The target was the molybdopterin synthase sulfur carrier subunit from Bacteroidota.

Target sequence: MEINLLAFGQITEITGKSAWKMVEIKDSNELIKNLEEQFPALVKMKYSIAVNKKVIQENTIINERDTIALLPPFSGG

Starting antibody Fv, numbered sequentially along each chain: VH: EVQLQQSGPELVKPGASVKMSCKASGYYFTYRFMHWVKQKPGQGLEWIGYIDLKSGETKYNEKFKGKATLTSDKSSSTAYMELSSLTSEDSAVYYCARLVRDGYWGQGTLVTVSA VL: DIVMTQSPATLSVTPGDRVSLSCRASQSIGEMLHWYRQKSHESPRLLIKYASTLESGIPSRFSGSGSGSDFTLSINSVEPEDVGVYYCQNLYYVLLTFGSGTKLEIK

Backbone model:
Amino acid sequence: MEINLLAFGQITEITGKSAWKMVEIKDSNELIKNLEEQFPALVKMKYSIAVNKKVIQENTIINERDTIALLPPFSGG
Amino acid sequence: EVQLQQSGPELVKPGASVKMSCKASGYYFTYRFMHWVKQKPGQGLEWIGYIDLKSGETKYNEKFKGKATLTSDKSSSTAYMELSSLTSEDSAVYYCARLVRDGYWGQGTLVTVSA
Amino acid sequence: DIVMTQSPATLSVTPGDRVSLSCRASQSIGEMLHWYRQKSHESPRLLIKYASTLESGIPSRFSGSGSGSDFTLSINSVEPEDVGVYYCQNLYYVLLTFGSGTKLEIK
């Protein structure tokens, strides 16, 4: 099960890339945990997550081929 | 409680290869990102790289590209590191570790390269 | 690459002394820094997360401060079991790097 990641604005400086893929992520809580382990600088940054262009406010199921956007607090992307 | 159990010490000859293991276990789960660190006797810590235990994706310190190869067995939560073309500069203790969230380390694997 | 510079290389102290260990990053890393202590023949042990957060089970005599490029680990009153080598670790994504270490000795 594969999903698509997009990073915008200053987040790309942390990730070193603007688009990539992740596997075996079942919900947004697991996504955040894995992103912050892979890119530690995200731990101290406020950012929003959109799943298929919809900004989420709570733990959200993530499905195969979903597109996840990481958005900085000042609409950098 | 989380444990990182590493394979035992290795005595090897120059030019050979060695493969060591790091098995993650504990109350709750499989670890995803496993880091490897080198420490020569009496010296500091050098980050080698990490592997994502779920995808097999790796990231290497450039200094260790071609020297170290990281692999994993997802079903057993085991990470492996193979060191190739061994020289005396490779004699060290090698740790597996979780370096970001909780700083948990294995006990280390001593590799001694001797003619 | 981000270079982590620790000073002093060796610090000899008397039990009860207050000590400070310095770690400097070659560029700003925000608060993305961990501190470890490694006792002889042991694996490193995490002391401080993200510059200032004390790890569970670590005595309150340890504290961390700093942000950007200059960081300090403080031990309020050194005890004999604090002997070891202290390492700072950069957590910025590109390359996880360690400082060269500060050896703490009791004299």

None of these binders was made or assayed; all structures and effects on binding are computational predictions.

Heavy-chain M34I/L53P with light-chain L91M/Y93R was predicted to leave binding about unchanged. In CDR-L3, M91 rested more fully against target P40, while R93 traded the tyrosine's contacts with target T15 and F39 for a hydrogen bond to the E13 backbone. Neither edited heavy-chain position engaged the target. Gains and losses may have cancelled, and the starting design remained the parent.

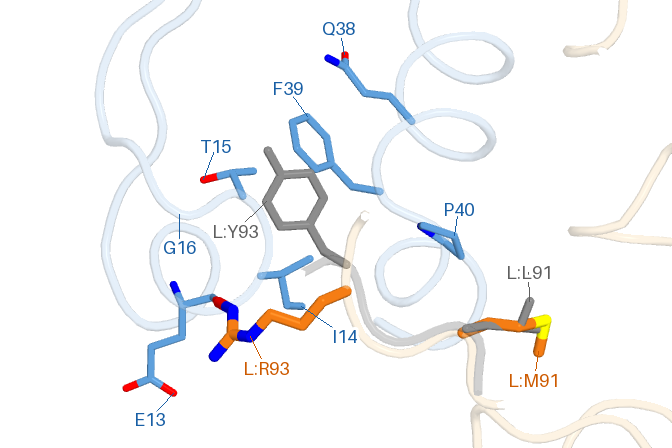
Light-chain Y93R/L91M near target E13, T15, F39 and P40, with old side chains gray, new ones orange and target residues blue. Throughout, dashed lines are the polar contacts of just the one model drawn; the text counts only contacts that most of the models share.

Heavy-chain R32S/K54R was predicted to diminish binding. In the parent, R32 of CDR-H1 hydrogen-bonded to the backbone of target V23 and lay against N34, while K54 of CDR-H2 touched target E24. The variant could not be placed reliably. Serine's shorter reach was a plausible cause, although neither edit was tried alone.

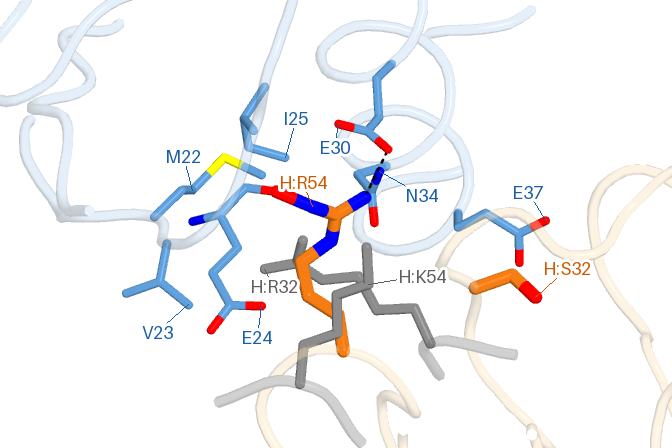
Heavy-chain K54R/R32S beside target V23, E24 and N34.

Combining heavy-chain R32I/F33L with light-chain Y50I was predicted to diminish binding sharply. The edits removed the arginine's hydrogen-bonding group and both aromatic rings: F33 had covered target N34, E37 and Q38, and Y50, in CDR-L2, had met V43 and K44. No dependable complex emerged, perhaps because separate parts of the interface were weakened together.

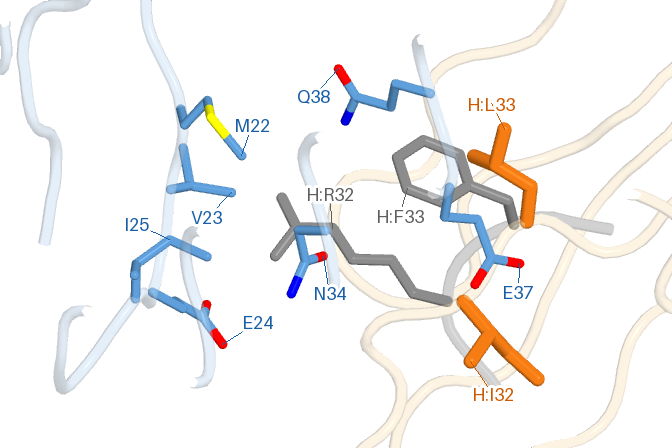
Heavy-chain R32I/F33L near target V23, N34, E37 and Q38.

Heavy-chain Y50S with light-chain M32Q/Y92H was also predicted to diminish binding, and its placement was uncertain. Heavy-chain Y50 had hydrogen-bonded to target Q38. Light-chain M32, in CDR-L1, had lain across target P40, A41 and K44, with Y92 also against A41. More polar side chains probably suited this largely nonpolar patch poorly.

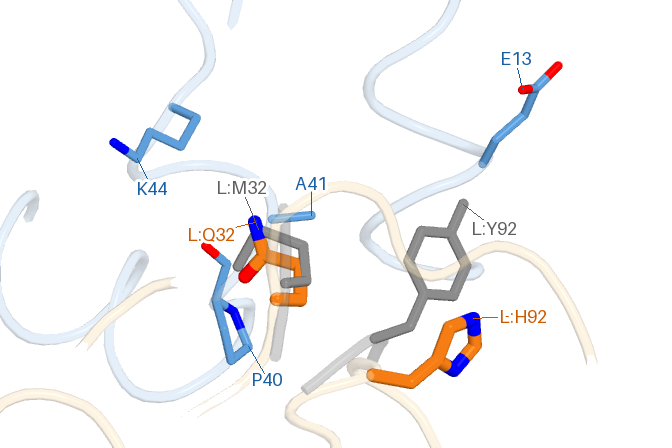
Light-chain M32Q/Y92H facing target P40, A41 and K44.

Light-chain M32F/Y93I had little predicted effect on binding and was not kept. Phenylalanine covered the same target residues as methionine, P40, A41 and K44, suggesting room for another hydrophobic side chain. I93 lost the tyrosine's contacts with target T15 and F39, and light-chain Y50 lost K44, without evident net cost.

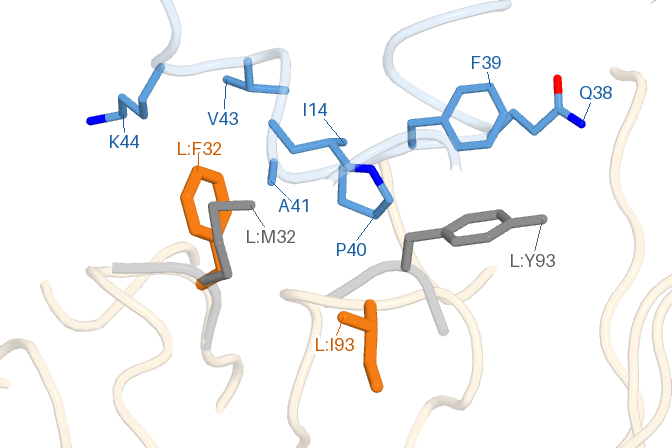
Light-chain M32F/Y93I with target F39, P40, A41 and K44.

The single heavy-chain edit V100L was predicted to diminish binding. This CDR-H3 valine sat against target P40, and with leucine the model found no trustworthy arrangement. Because both residues are hydrophobic, size or branching was the likelier problem.

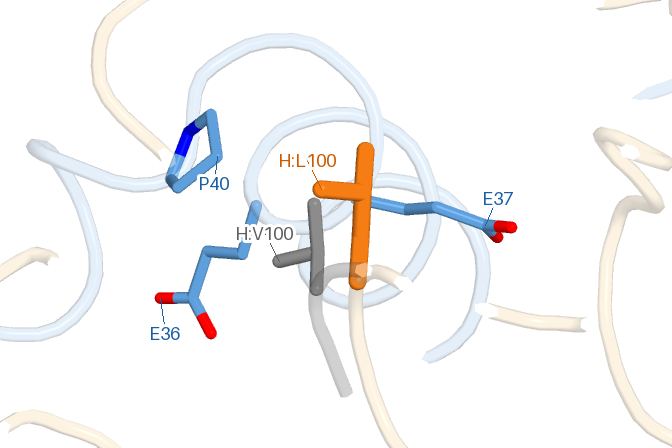
Heavy-chain V100L beside target E36, E37 and P40.

Light-chain L91R, too, was predicted to diminish binding. The leucine had only grazed target P40, yet its replacement left the binding mode unresolved. Arginine would bring a charge next to a proline ring that cannot compensate for it.

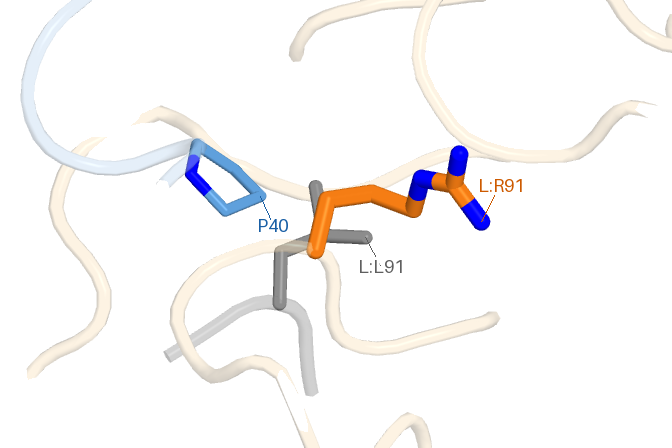
Light-chain L91R next to target P40.

Light-chain L95P/L96Y was predicted to boost binding. Neither CDR-L3 leucine had consistently reached the target. Y96 now leaned on target P40 and hydrogen-bonded to the Q38 backbone, a pairing suited to an aromatic ring tipped with a hydroxyl. P95 stayed clear of the target but may have shaped the loop, so credit could not be divided. This variant became the parent.

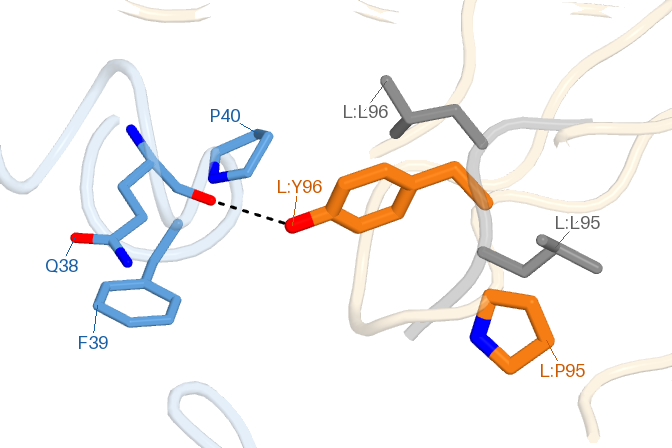
Light-chain L96Y/L95P near target Q38, F39 and P40.

A large predicted drop in binding followed heavy-chain F33N with light-chain Y50F, which gave no reliable complex. In the parent, F33 contacted target E37 and Q38, and Y50 contacted V43 and K44. Since the light-chain edit removed only a hydroxyl, losing the heavy-chain ring seemed the likelier cause.

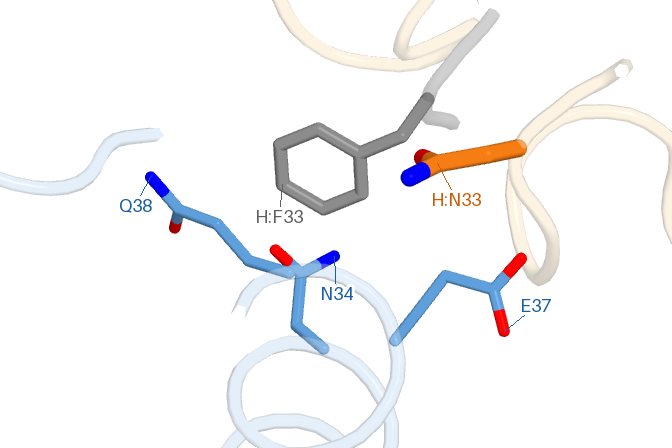
Heavy-chain F33N facing target N34, E37 and Q38.

Heavy-chain Y31S with light-chain Y93Q was predicted to be roughly neutral and was set aside. Serine skimmed target E37 as tyrosine had, and Q93 gave up marginal contacts with E13 and I14. Elsewhere, polar contacts were reshuffled: heavy-chain K54 gained a salt bridge to target E30, for example, while heavy-chain R98 lost one to E37.

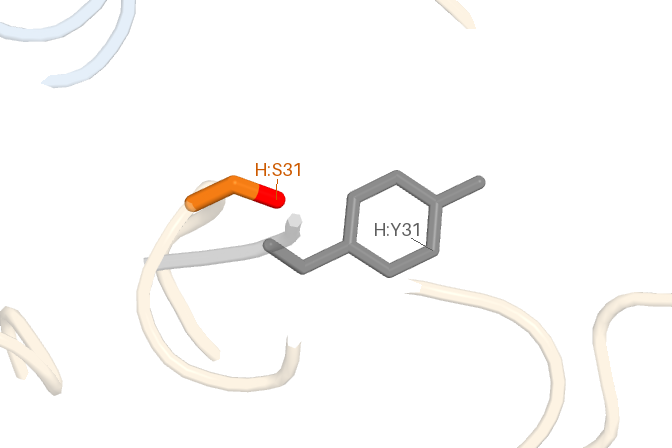
Heavy-chain Y31S, with the old binder laid onto the new pose and no target residue close enough to be drawn.

On its own, light-chain L91M was predicted to boost binding and was carried forward. Both leucine and methionine contacted target P40, so no new partner explained the gain. The flexible, unbranched methionine may have fitted the proline better, remaining nonpolar where arginine had not.

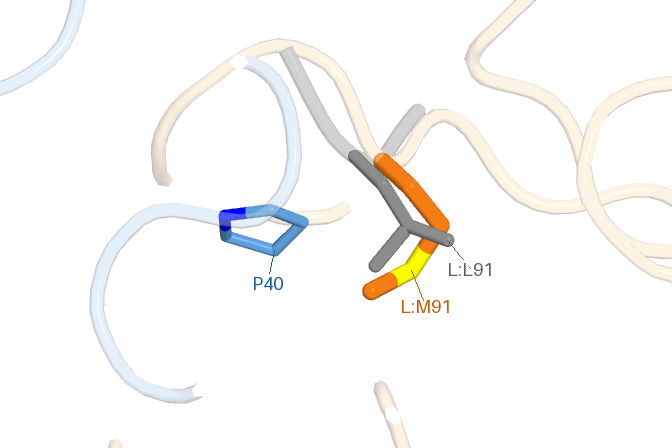
Light-chain L91M against target P40.

Heavy-chain F33V with light-chain Y50I was predicted to diminish binding. V33 stayed against target E37 and made a backbone hydrogen bond to it, but no longer reached N34 or Q38. Heavy-chain Y50 also lost its hydrogen bond to Q38. Light-chain I50 kept target V43 and K44, which again pointed toward the missing phenylalanine without isolating it.

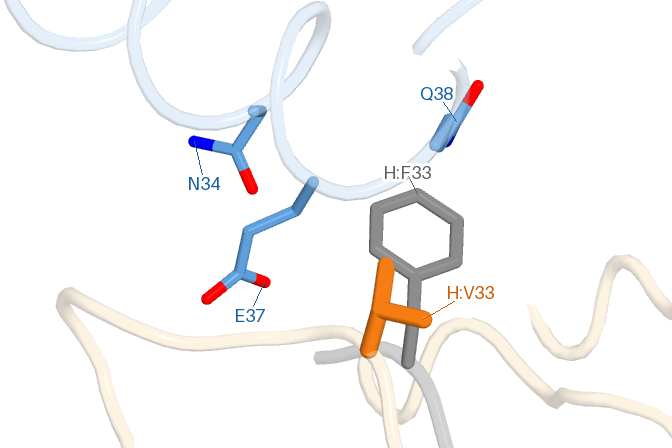
Heavy-chain F33V near target N34, E37 and Q38.

With light-chain Y93I/V94A, binding was predicted to rise, and both edits entered the parent. The contacts did not explain this: Y93 had rested on target E13, I93 only brushed E13 and I14, and position 94 had no lasting contact in either form.

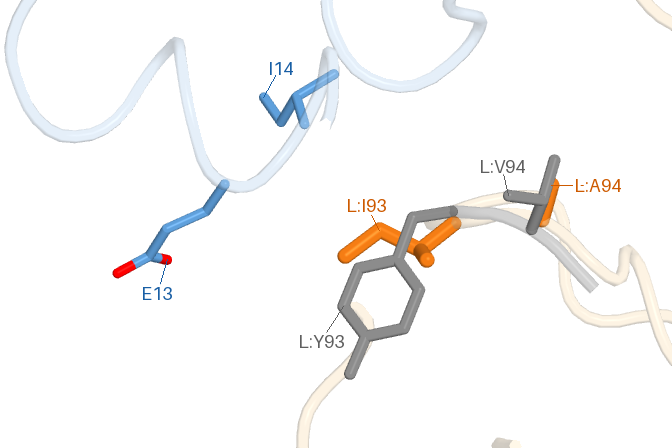
Light-chain Y93I/V94A near target E13 and I14.

Heavy-chain Y31S/D52N/S55T with light-chain S52D was predicted to boost binding and became the parent. Heavy-chain T55 settled against the target's strand residue V23, plausibly through its added methyl group. S31 and N52 lightly touched target E37 and N34, respectively, and light-chain D52 made no stable contact. Heavy-chain K54 exchanged its salt bridge with target E24 for one with E30, plus a hydrogen bond to the E24 backbone, and light-chain Y92 reached I14. The gain came despite losing the heavy-chain Y50 hydrogen bond to target Q38 and the heavy-chain E57 salt bridge to K17.

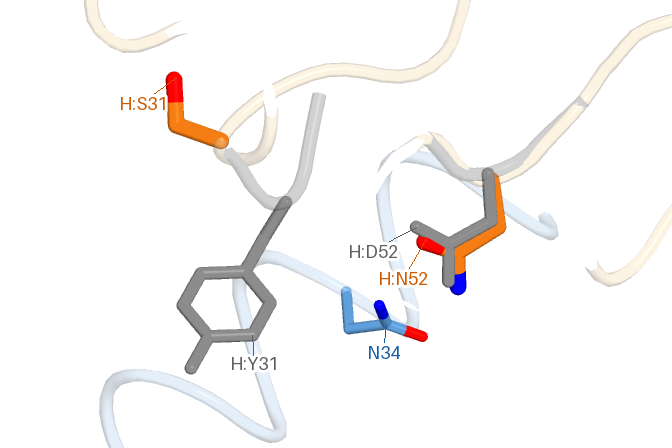
Heavy-chain Y31S/D52N near target N34, with the old binder laid onto the new pose.

Heavy-chain E57A/V100L was predicted to diminish binding. A57 lost a faint contact with target Q38, while L100 retained E37 and P40 and added V43. However, heavy-chain F33 separated from target N34, heavy-chain Y50 from Q38, and light-chain Y92 from I14. In keeping with its earlier result, the larger leucine may have pushed neighboring loops away.

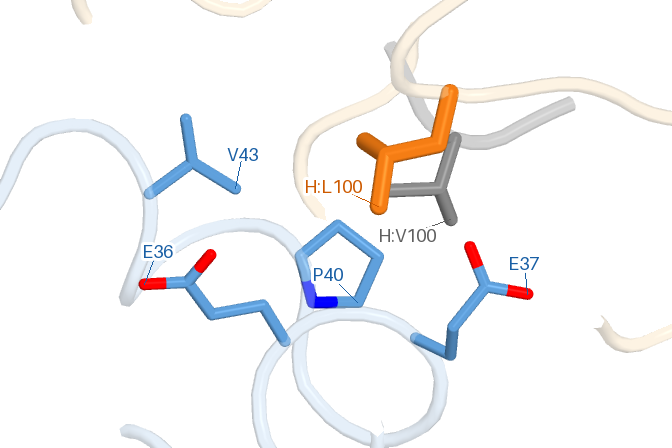
Heavy-chain V100L among target E36, E37, P40 and V43.

Heavy-chain L53P with light-chain G30R/L33V was predicted to boost binding and was retained. R30, in CDR-L1, came into glancing contact with target A41, K44 and M45, which glycine had not engaged. P53 and V33, like the leucines they replaced, made no persistent contact. Light-chain E31 lost its salt bridge to target K44, and heavy-chain Y50 left Q38, so the contacts offered little explanation; loop shape may have contributed.

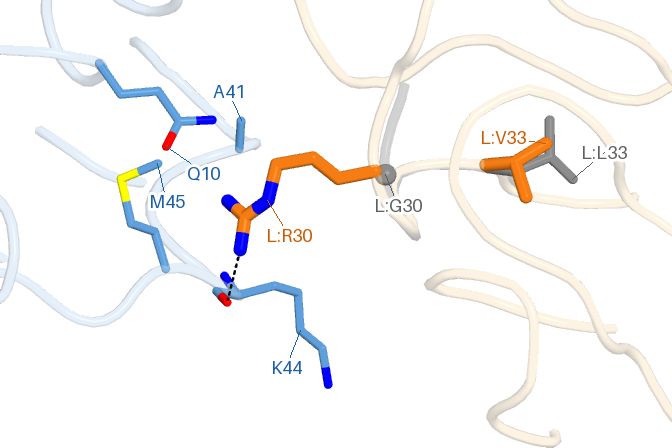
Light-chain G30R/L33V near target A41, K44 and M45.

That variant was the best overall, with a confidently modelled interface and far better predicted binding than the start. It carried heavy-chain Y31S/D52N/L53P/S55T and light-chain G30R/L33V/S52D/L91M/Y93I/V94A/L95P/L96Y.

Final sequence: VH: EVQLQQSGPELVKPGASVKMSCKASGYYFTSRFMHWVKQKPGQGLEWIGYINPKTGETKYNEKFKGKATLTSDKSSSTAYMELSSLTSEDSAVYYCARLVRDGYWGQGTLVTVSA VL: DIVMTQSPATLSVTPGDRVSLSCRASQSIREMVHWYRQKSHESPRLLIKYADTLESGIPSRFSGSGSGSDFTLSINSVEPEDVGVYYCQNMYIAPYTFGSGTKLEIK

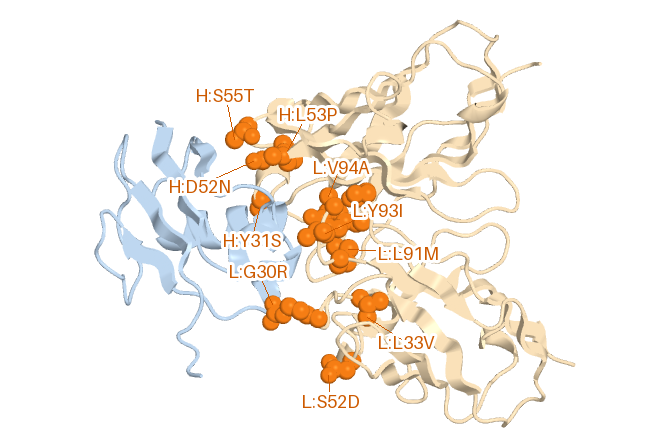
The final complex, with the target pale blue, the binder pale orange and side chains that differ from the start as orange spheres.

Overall, the predictions favored a nonpolar cradle around target P40 and A41: valine at heavy-chain 100, methionine at light-chain 91, tyrosines at light-chain 92 and 96, and methionine or phenylalanine at light-chain 32. Light-chain Y50 extended this coverage to target V43 and K44. The helical stretch from target E30 to Q38 suited a ring flanked by positive charges, with heavy-chain F33 over N34, E37 and Q38, R32 and R101 pairing with E37, R101 also with E36, and K54 with E30. At the margins, heavy-chain T55 covered target V23, and light-chain 93 tolerated varied side chains. The predictions argued against arginine at light-chain 91 and leucine at heavy-chain 100. Less conclusively, because the edits came in groups, they disfavored replacing heavy-chain R32 or F33 with smaller residues and making the light-chain surface over target A41 more polar.